Designing a nanobody against a cyanobacterial anti-sigma factor antagonist

This site asks a binder to handle two kinds of chemistry at once. Its helices and adjoining loops present leucine, isoleucine and methionine side chains close to serines and charged residues. Covering the oily groups is generally favorable, but polar groups covered along with them need partners to replace the water they lose.

The target is an anti-sigma factor antagonist from Cyanophyceae, possibly a single domain of the protein, and the binder is a 117-residue nanobody. All structures and outcomes here come from computer prediction, not from experiment.

Target sequence: MIKVIELSGILDGTQVDAFHQQIGEALETGASVILVDLEKVTFMDSSGLGALASAHKKVRAAGKRLSFCSIGEQVKILFELTSMDQVFEVFPNREAFDQTVLSGAVS

Starting nanobody: QVQLQESGGGLVQAGGSLRLSCKASGITFSDYLMTWYRQAPGKERELVALITSDGVTYTVDSVKGRFTISRDNVQNTVYLEMNNLKPEDTAVYYCNALNSGTFEIYWGQGTQVTVSS

Modelled complex:
Amino acid sequence: MIKVIELSGILDGTQVDAFHQQIGEALETGASVILVDLEKVTFMDSSGLGALASAHKKVRAAGKRLSFCSIGEQVKILFELTSMDQVFEVFPNREAFDQTVLSGAVS
Amino acid sequence: QVQLQESGGGLVQAGGSLRLSCKASGITFSDYLMTWYRQAPGKERELVALITSDGVTYTVDSVKGRFTISRDNVQNTVYLEMNNLKPEDTAVYYCNALNSGTFEIYWGQGTQVTVSS
């Protein structure tokens, strides 16, 4: 089961609790893959990055897959400068994710 | 003038422990995401651990359970507690400070960690 979580706007400390609740609910409902769609996120600060890192740890601890897609330029730079681009699985868009995951390929 | 000063490196036997420190000056430390990197001879620099400005941590799998990152915003210092050290942990360890809003980024000069078998 794949669960998609769409975030928007400024991903900062104000969105952390809601995001973690969405991750928890996806895991409770039996998601094996969670995709976080960042297409509508325009800016992310250190608290936002921390929320993504915490979700990554939690989903991996449950033995499940967490992926991201459609990151904007500011988010891309933040991931690169923190080397989290080497940790997070990021697809350029939803279509690329669908082609990889729905075709039975898992990376 | 911005400075990141690493200390606490040295030579240690396998199974031993070290605590690295990185003291920052010239920045508003609490605004910065702090990261430890390491670079072994002939290898690319690699992420070891990071800690966000609000204290969320991430540690790579190869050192998970052995290394712990922490920060003290009063002392403007980030730490890397390294336990159960292995020869493959031998590297120069670098401290990094990043402001996620401005992308200001600073590096320390590095401290050598050598783990003998």

Residues are numbered sequentially along each chain, not by an antibody scheme. At the start, the binder's CDR2 loop runs along the target from Ser46 to Lys57, CDR3 covers the stretch from Gln74 to Leu81, and CDR1 and the framework meet Thr82 and Ser83. Each round mutates the current lead, initially the starting nanobody, and is compared with it.

Round 1 makes L98F in CDR3, where the binder's leucine rests against the target's Leu81. The variant ranks far lower, and the model cannot place it on the target with confidence. Phenylalanine keeps the hydrophobic character, so its larger, rigid ring is the likely problem.

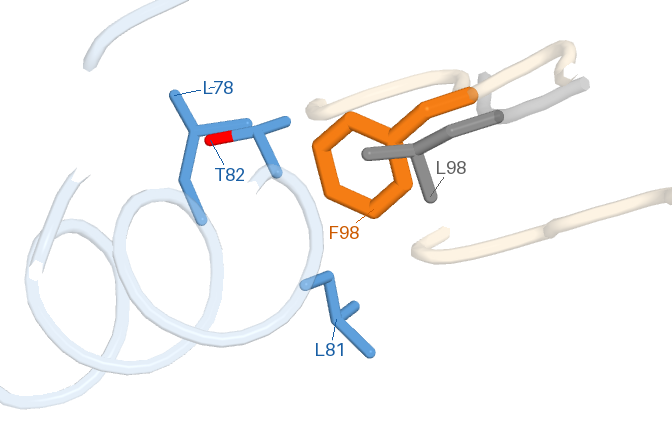
L98F near the target's Leu78, Leu81 and Thr82, with the old side chain in gray, the new one in orange and target residues in blue. The close-ups each come from a single predicted structure, whose polar contacts are dashed; a bond that most other predictions lack is treated as absent in the text.

In round 2, S53R replaces a CDR2 serine that hydrogen-bonds to the target's Ser46 through both backbone and side chain. The mutation is predicted to be very harmful. Arginine keeps the backbone bond and lies against Ser46, but the side-chain bond is gone. A long, charged residue probably fits poorly at such close range.

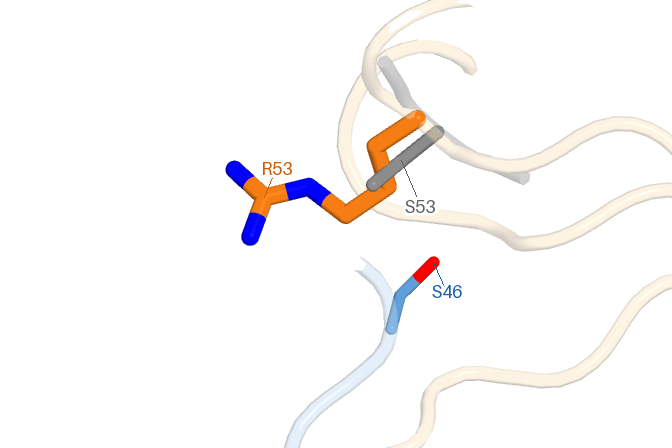
S53R beside the target's Ser46.

Round 3 moves one position along with D54Y. The binder's aspartate sits against the target's Ser47 and hydrogen-bonds to it. This design ranks much lower, with no reliable binding mode. Tyrosine removes the negative charge and adds considerable bulk, and either could be responsible.

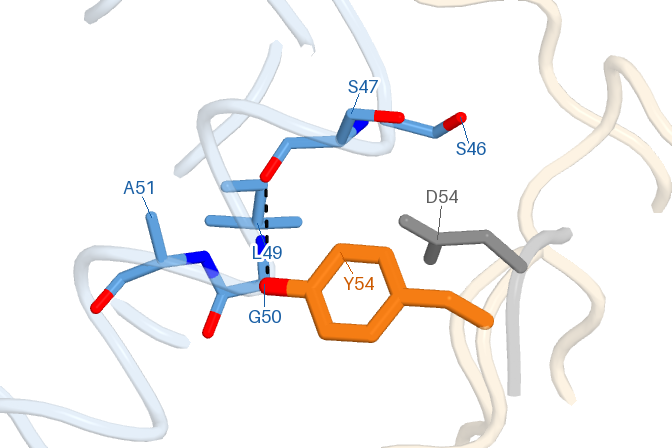
D54Y with the target's Ser46, Ser47, Leu49, Gly50 and Ala51.

The mutation in round 4 is F103Y, on a CDR3 ring that contacts the target's Gln74, Ile77, Leu78 and Leu81. It is predicted to be harmful. Tyrosine hydrogen-bonds to Gln74 and stays on Ile77 and Leu81, but loses Leu78. The new polar contact apparently does not pay for a poorer fit on this mostly hydrophobic patch.

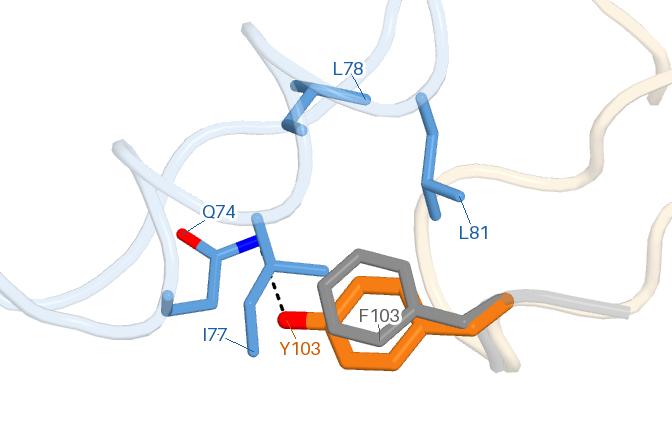
F103Y among the target's Gln74, Ile77, Leu78 and Leu81.

Round 5 tests G101Y at a CDR3 glycine that only grazes the target's Phe43. The variant ranks higher and becomes the current lead. Tyr101 lies against Phe43 and Asp45 and hydrogen-bonds to Asp45, although the binder's Thr57 loses its backbone bond to the target's Lys57. Tyrosine plausibly suits this loop because it offers a ring to the aromatic neighbor and a hydrogen-bond donor to the acidic one.

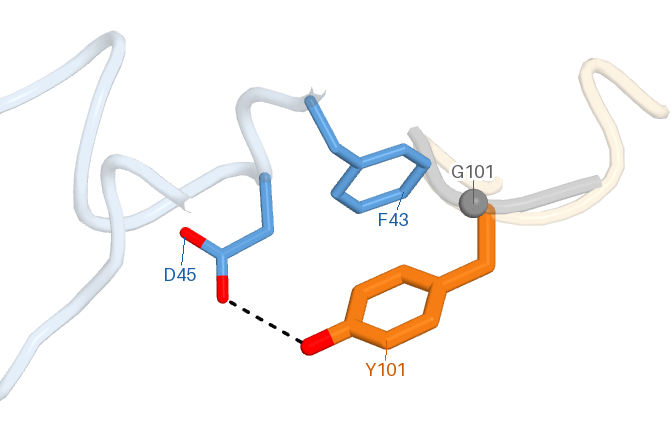
G101Y with the target's Phe43 and Asp45.

Round 6 applies D54N to the aspartate that bonds to the target's Ser47. Although the two side chains are nearly the same size, the design ranks far lower. Asparagine still touches Ser47 but forms no hydrogen bond with it. Bulk cannot explain this result, which suggests that the carboxylate itself matters.

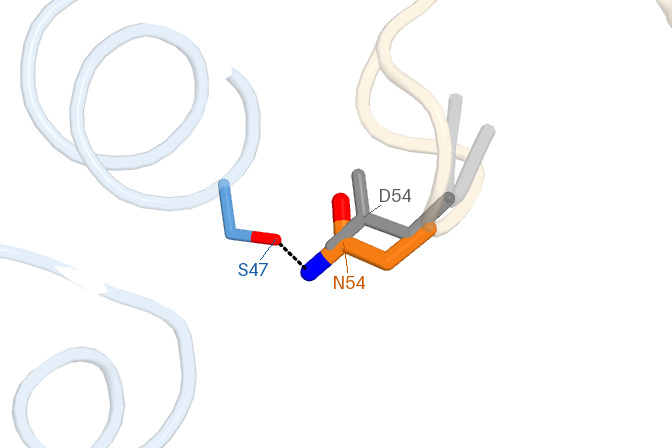
D54N next to the target's Ser47.

In round 7, L98G removes the side chain that meets the target's Leu81. The predicted harm is large, and the binder's placement becomes uncertain. Glycine would leave a gap and make the start of CDR3 more flexible, so a smaller residue seems no better suited here than a larger one.

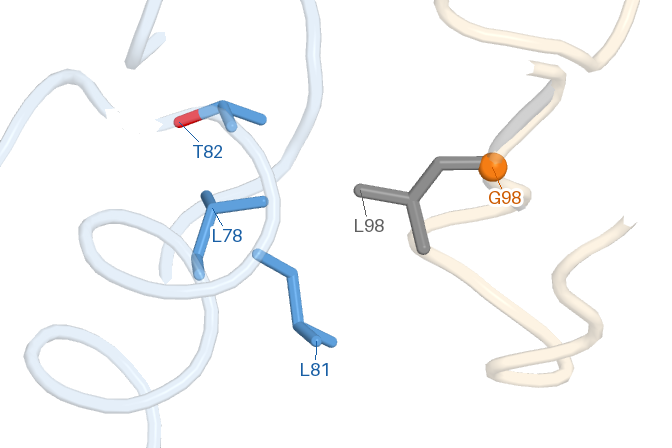
L98G laid onto the earlier design's pose, near the target's Leu78, Leu81 and Thr82.

Round 8 introduces S100Q. This CDR3 serine touches the target's Asp45 and Ser46 and hydrogen-bonds to the Ser46 backbone. The variant ranks lower. Glutamine retains the Ser46 contacts, and the binder's Ile105 comes to rest on the target's Leu81, but both Gln100 and Tyr101 lose Asp45, and Tyr101 also leaves Phe43. The longer side chain seems to shift the loop at its neighbor's expense.

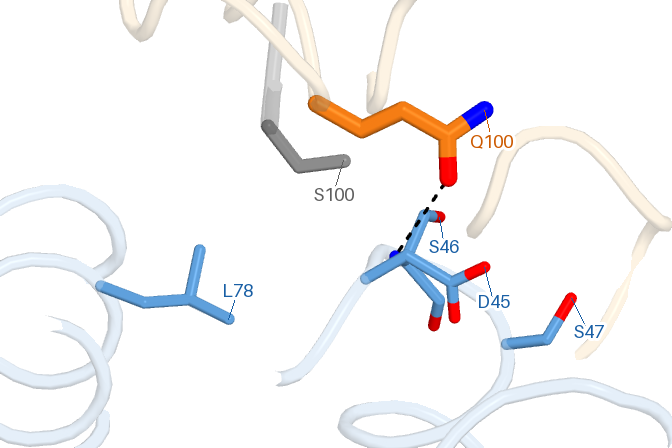
S100Q with the target's Asp45, Ser46, Ser47 and Leu78.

Round 9 tries L98V, again at the leucine lying on the target's Leu81. It too is predicted to be very harmful, and no dependable complex emerges. Valine is hydrophobic but shorter, and it branches closer to the backbone. Together with the phenylalanine and glycine variants, this points to a need for leucine's particular reach and shape.

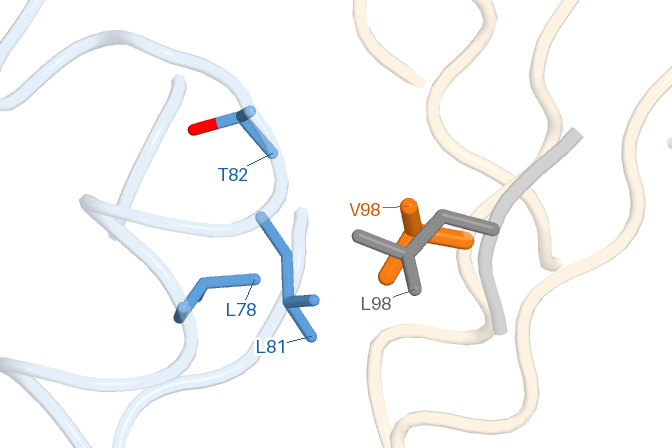
L98V near the target's Leu78, Leu81 and Thr82.

Round 10 makes Y58F in CDR2, where the current lead's tyrosine leans on the target's Met84 and Val87. The mutation is predicted to be helpful and is carried forward. Phenylalanine keeps those contacts and adds Ala53. These neighbors are all nonpolar, so dropping a hydroxyl that had no hydrogen-bond partner on the target probably lets the ring settle more comfortably.

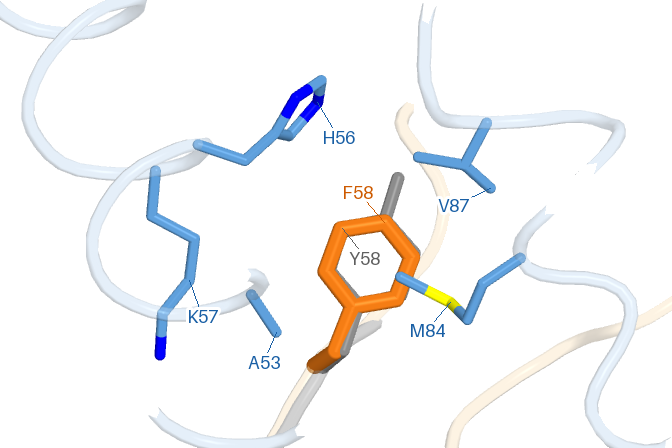
Y58F with the target's Ala53, His56, Lys57, Met84 and Val87.

Round 11 combines D54L and F103W, replacing the aspartate bonded to the target's Ser47 and the ring that covers Gln74, Ile77, Leu78 and Leu81. The pair ranks far lower and yields no trustworthy pose. Losing the carboxylate could be enough, given the earlier rounds, so tryptophan's own effect remains unknown.

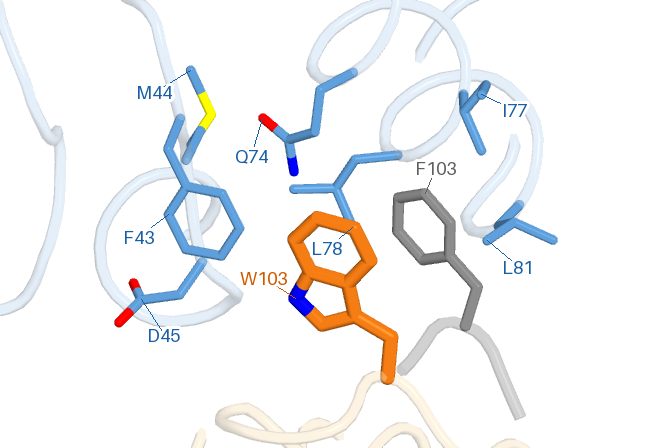
F103W with the target's Phe43, Asp45, Gln74, Ile77, Leu78 and Leu81.

In round 12, D54F puts an aromatic ring in place of the binder's acidic partner for the target's Ser47. The ranking drops sharply, and the model settles on no clear arrangement. Phenylalanine cannot accept a conventional hydrogen bond and would press a large nonpolar face against a small polar residue, a likely mismatch.

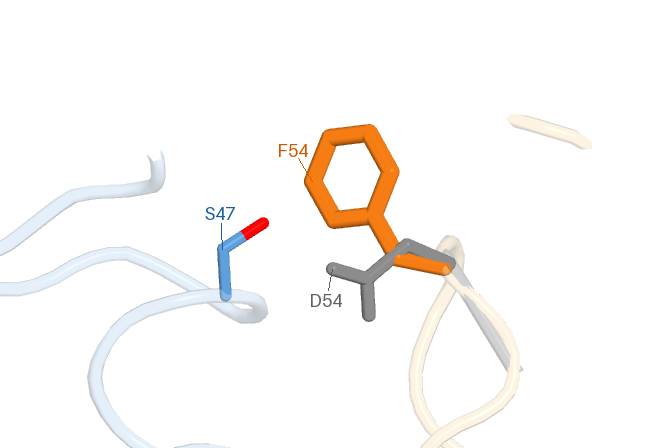
D54F laid onto the earlier design's pose, beside the target's Ser47.

Round 13 reverses the charge of that same Ser47 partner with D54K. This is predicted to be very harmful, again without a well-defined complex. Aromatic, neutral polar and positive replacements have now each ranked far lower on their own. The simplest reading is that this position favors a short, negatively charged side chain.

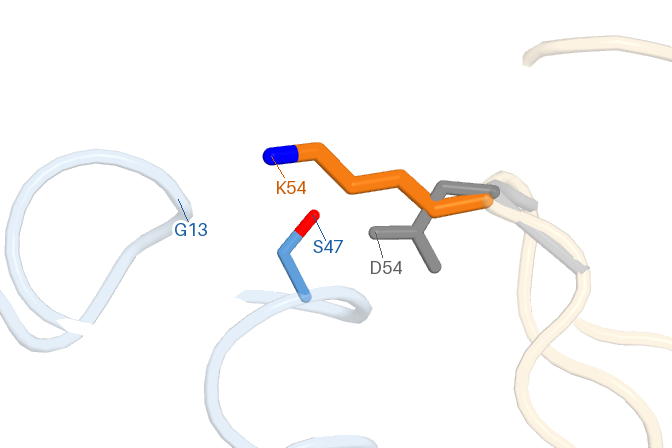
D54K laid onto the earlier design's pose, with the target's Gly13 and Ser47.

Round 14 tests T52I at a CDR2 threonine that lies against the target's Ser46. The mutation is predicted to be harmless, ranking about level with the current lead, and is not kept. Isoleucine holds the Ser46 contact, yet the binder's Ser53 and Asp54 lose their hydrogen bonds to Ser46 and Ser47. The contacts do not explain why this costs so little, and they caution against attributing the results at positions 53 and 54 to hydrogen bonds alone.

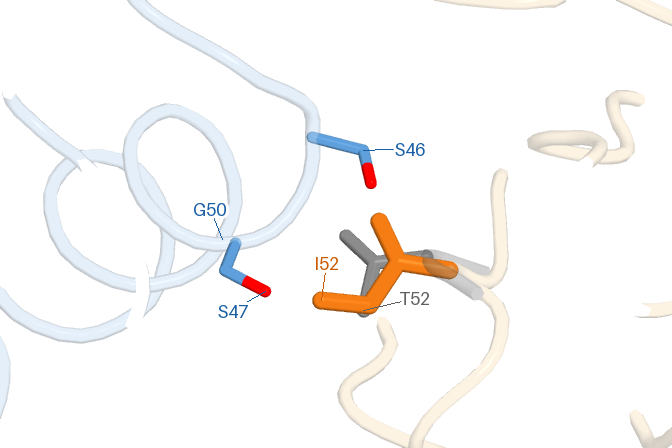
T52I with the target's Ser46, Ser47 and Gly50.

In round 15, L98E places an acid where the binder's leucine contacts the target's Leu81. The design ranks much lower, and its position on the target is unresolved. Burying a carboxylate against a hydrocarbon side chain would be costly, and glutamate also lacks the leucine shape that the other variants here suggest is needed.

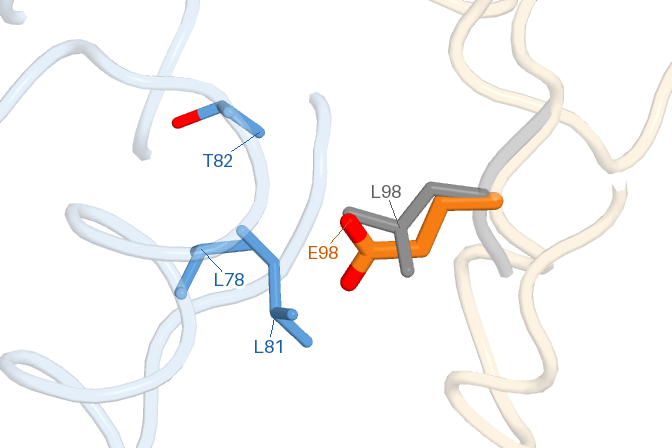
L98E laid onto the earlier design's pose, near the target's Leu78, Leu81 and Thr82.

Round 16 pairs S53T with I105Q. The binder's Ser53 hydrogen-bonds to the target's Ser46, while Ile105 in CDR3 only brushes Leu81. Together the mutations rank higher, and both enter the current lead. Threonine preserves the backbone and side-chain bonds and fits more snugly against Ser46, whereas Gln105 remains at the fringe. The added methyl group may improve packing, and glutamine may suit an edge position, but neither mutation is tested alone, so neither can be given the credit.

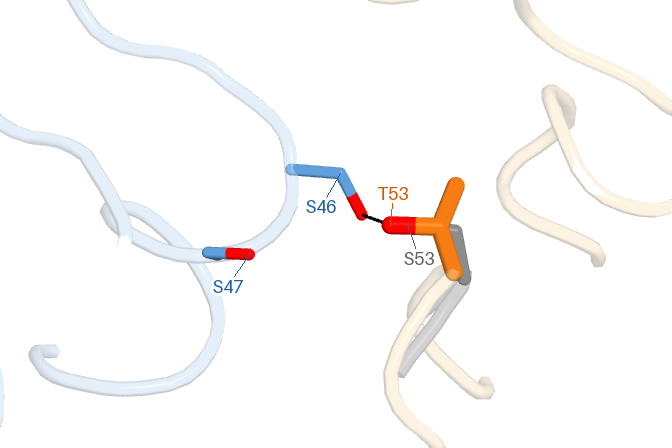
S53T with the target's Ser46 and Ser47.

Round 17 makes T53Q and F58R together. The binder's threonine bonds to and touches the target's Ser46, and its phenylalanine now contacts Ala53, Lys57, Met84 and Val87. The combination is predicted to be very harmful and leaves the docking in doubt. Glutamine may be too long for position 53, and arginine would bring positive charge to a largely nonpolar patch beside a lysine. Their effects cannot be separated.

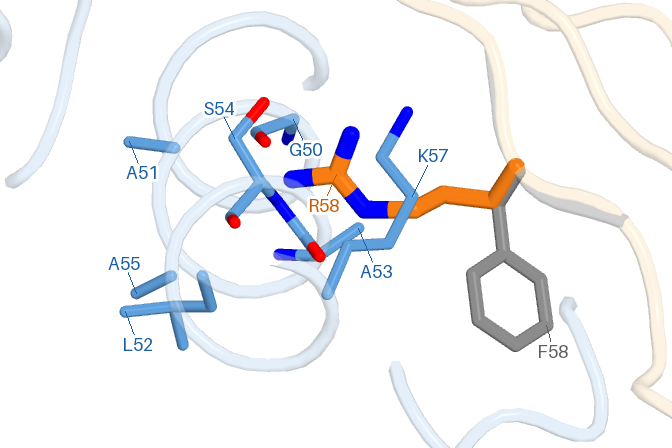
F58R laid onto the earlier design's pose, along the target's helix from Gly50 to Lys57.

Round 18 applies T52N to a threonine that, in the current lead, makes only faint contact with the target's Ser46 and Gly50. The variant ranks far lower, with no convincing pose. Such light contact does not account for so large a drop. Threonine and the tolerated isoleucine both branch at the beta carbon and asparagine does not, so that branch may help shape CDR2.

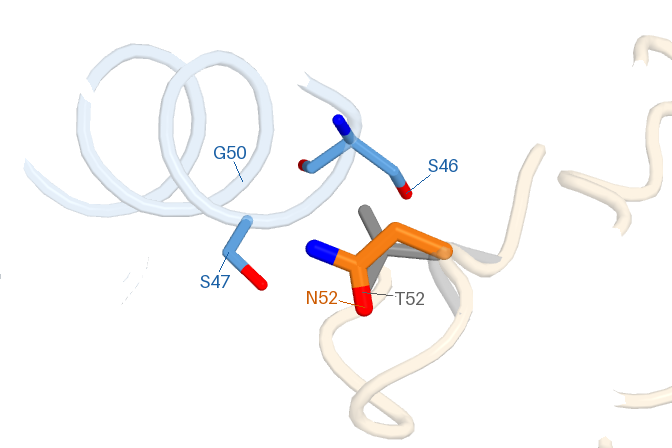
T52N laid onto the earlier design's pose, with the target's Ser46, Ser47 and Gly50.

In round 19, L33K changes the CDR1 leucine that rests on the target's Thr82. The predicted effect is strongly harmful, and the model finds no secure placement. Lysine would probably bury a charge near the target's Leu49 and Leu78, with no acidic partner evident.

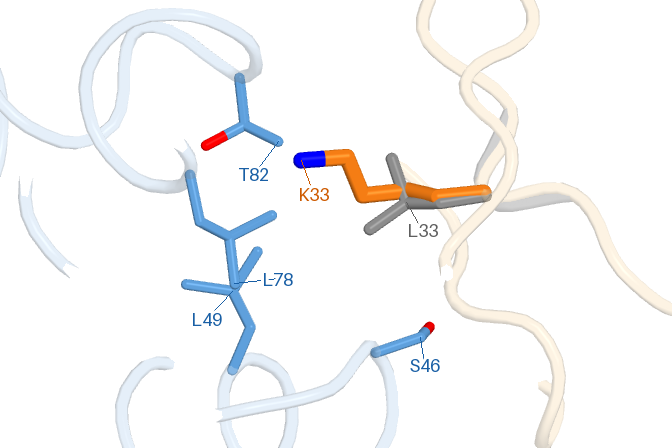
L33K laid onto the earlier design's pose, with the target's Ser46, Leu49, Leu78 and Thr82.

The best design overall is the lead from round 16, carrying S53T, Y58F, G101Y and I105Q. It ranks far higher than the starting nanobody, and its interface is predicted with confidence.

Final nanobody: QVQLQESGGGLVQAGGSLRLSCKASGITFSDYLMTWYRQAPGKERELVALITTDGVTFTVDSVKGRFTISRDNVQNTVYLEMNNLKPEDTAVYYCNALNSYTFEQYWGQGTQVTVSS

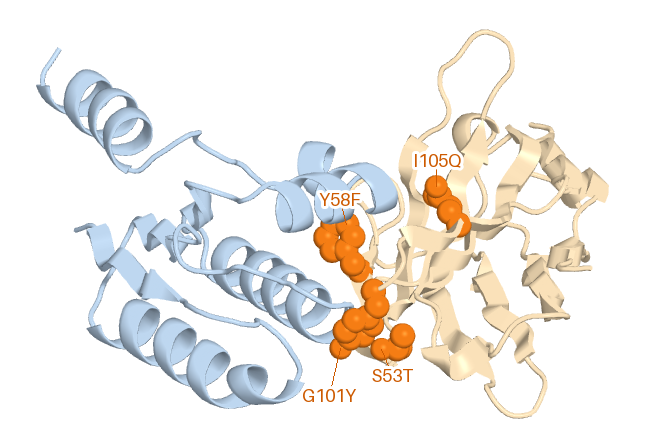
The whole final complex, with the target in pale blue, the binder in pale orange and the side chains that differ from the start as orange spheres.

The predictions favor well-fitted nonpolar side chains over the target's hydrophobic patches. The binder's Leu98 meets Leu81, Phe103 covers Ile77, Leu78 and Leu81, Leu33 rests on Thr82, and Phe58 spans Ala53, Met84 and Val87. Phenylalanine is preferred to tyrosine at both 58 and 103. Tyrosine earns its place at 101, where it improves on glycine and finds both the target's Phe43 and a polar partner in Asp45.

Around the target's Ser46 and Ser47, the predictions favor compact polar residues on the binder: threonine or serine at 53, aspartate at 54 and serine at 100, supported by a beta-branched residue at 52. The modelled interface also includes the binder's Tyr37 and Leu47 on Ser83, Leu50 on Met84, Val56 on Gly50, the Thr57 backbone bonded to Lys57, and Asp61 in a salt bridge with Arg60, although none of these positions is varied here.

By the same predictions, the changes to avoid are replacing the binder's Asp54 or Leu98, even with a close relative, lengthening the side chains at 53 or 100, putting asparagine at 52, and bringing charge into the nonpolar contacts at 33 and 98.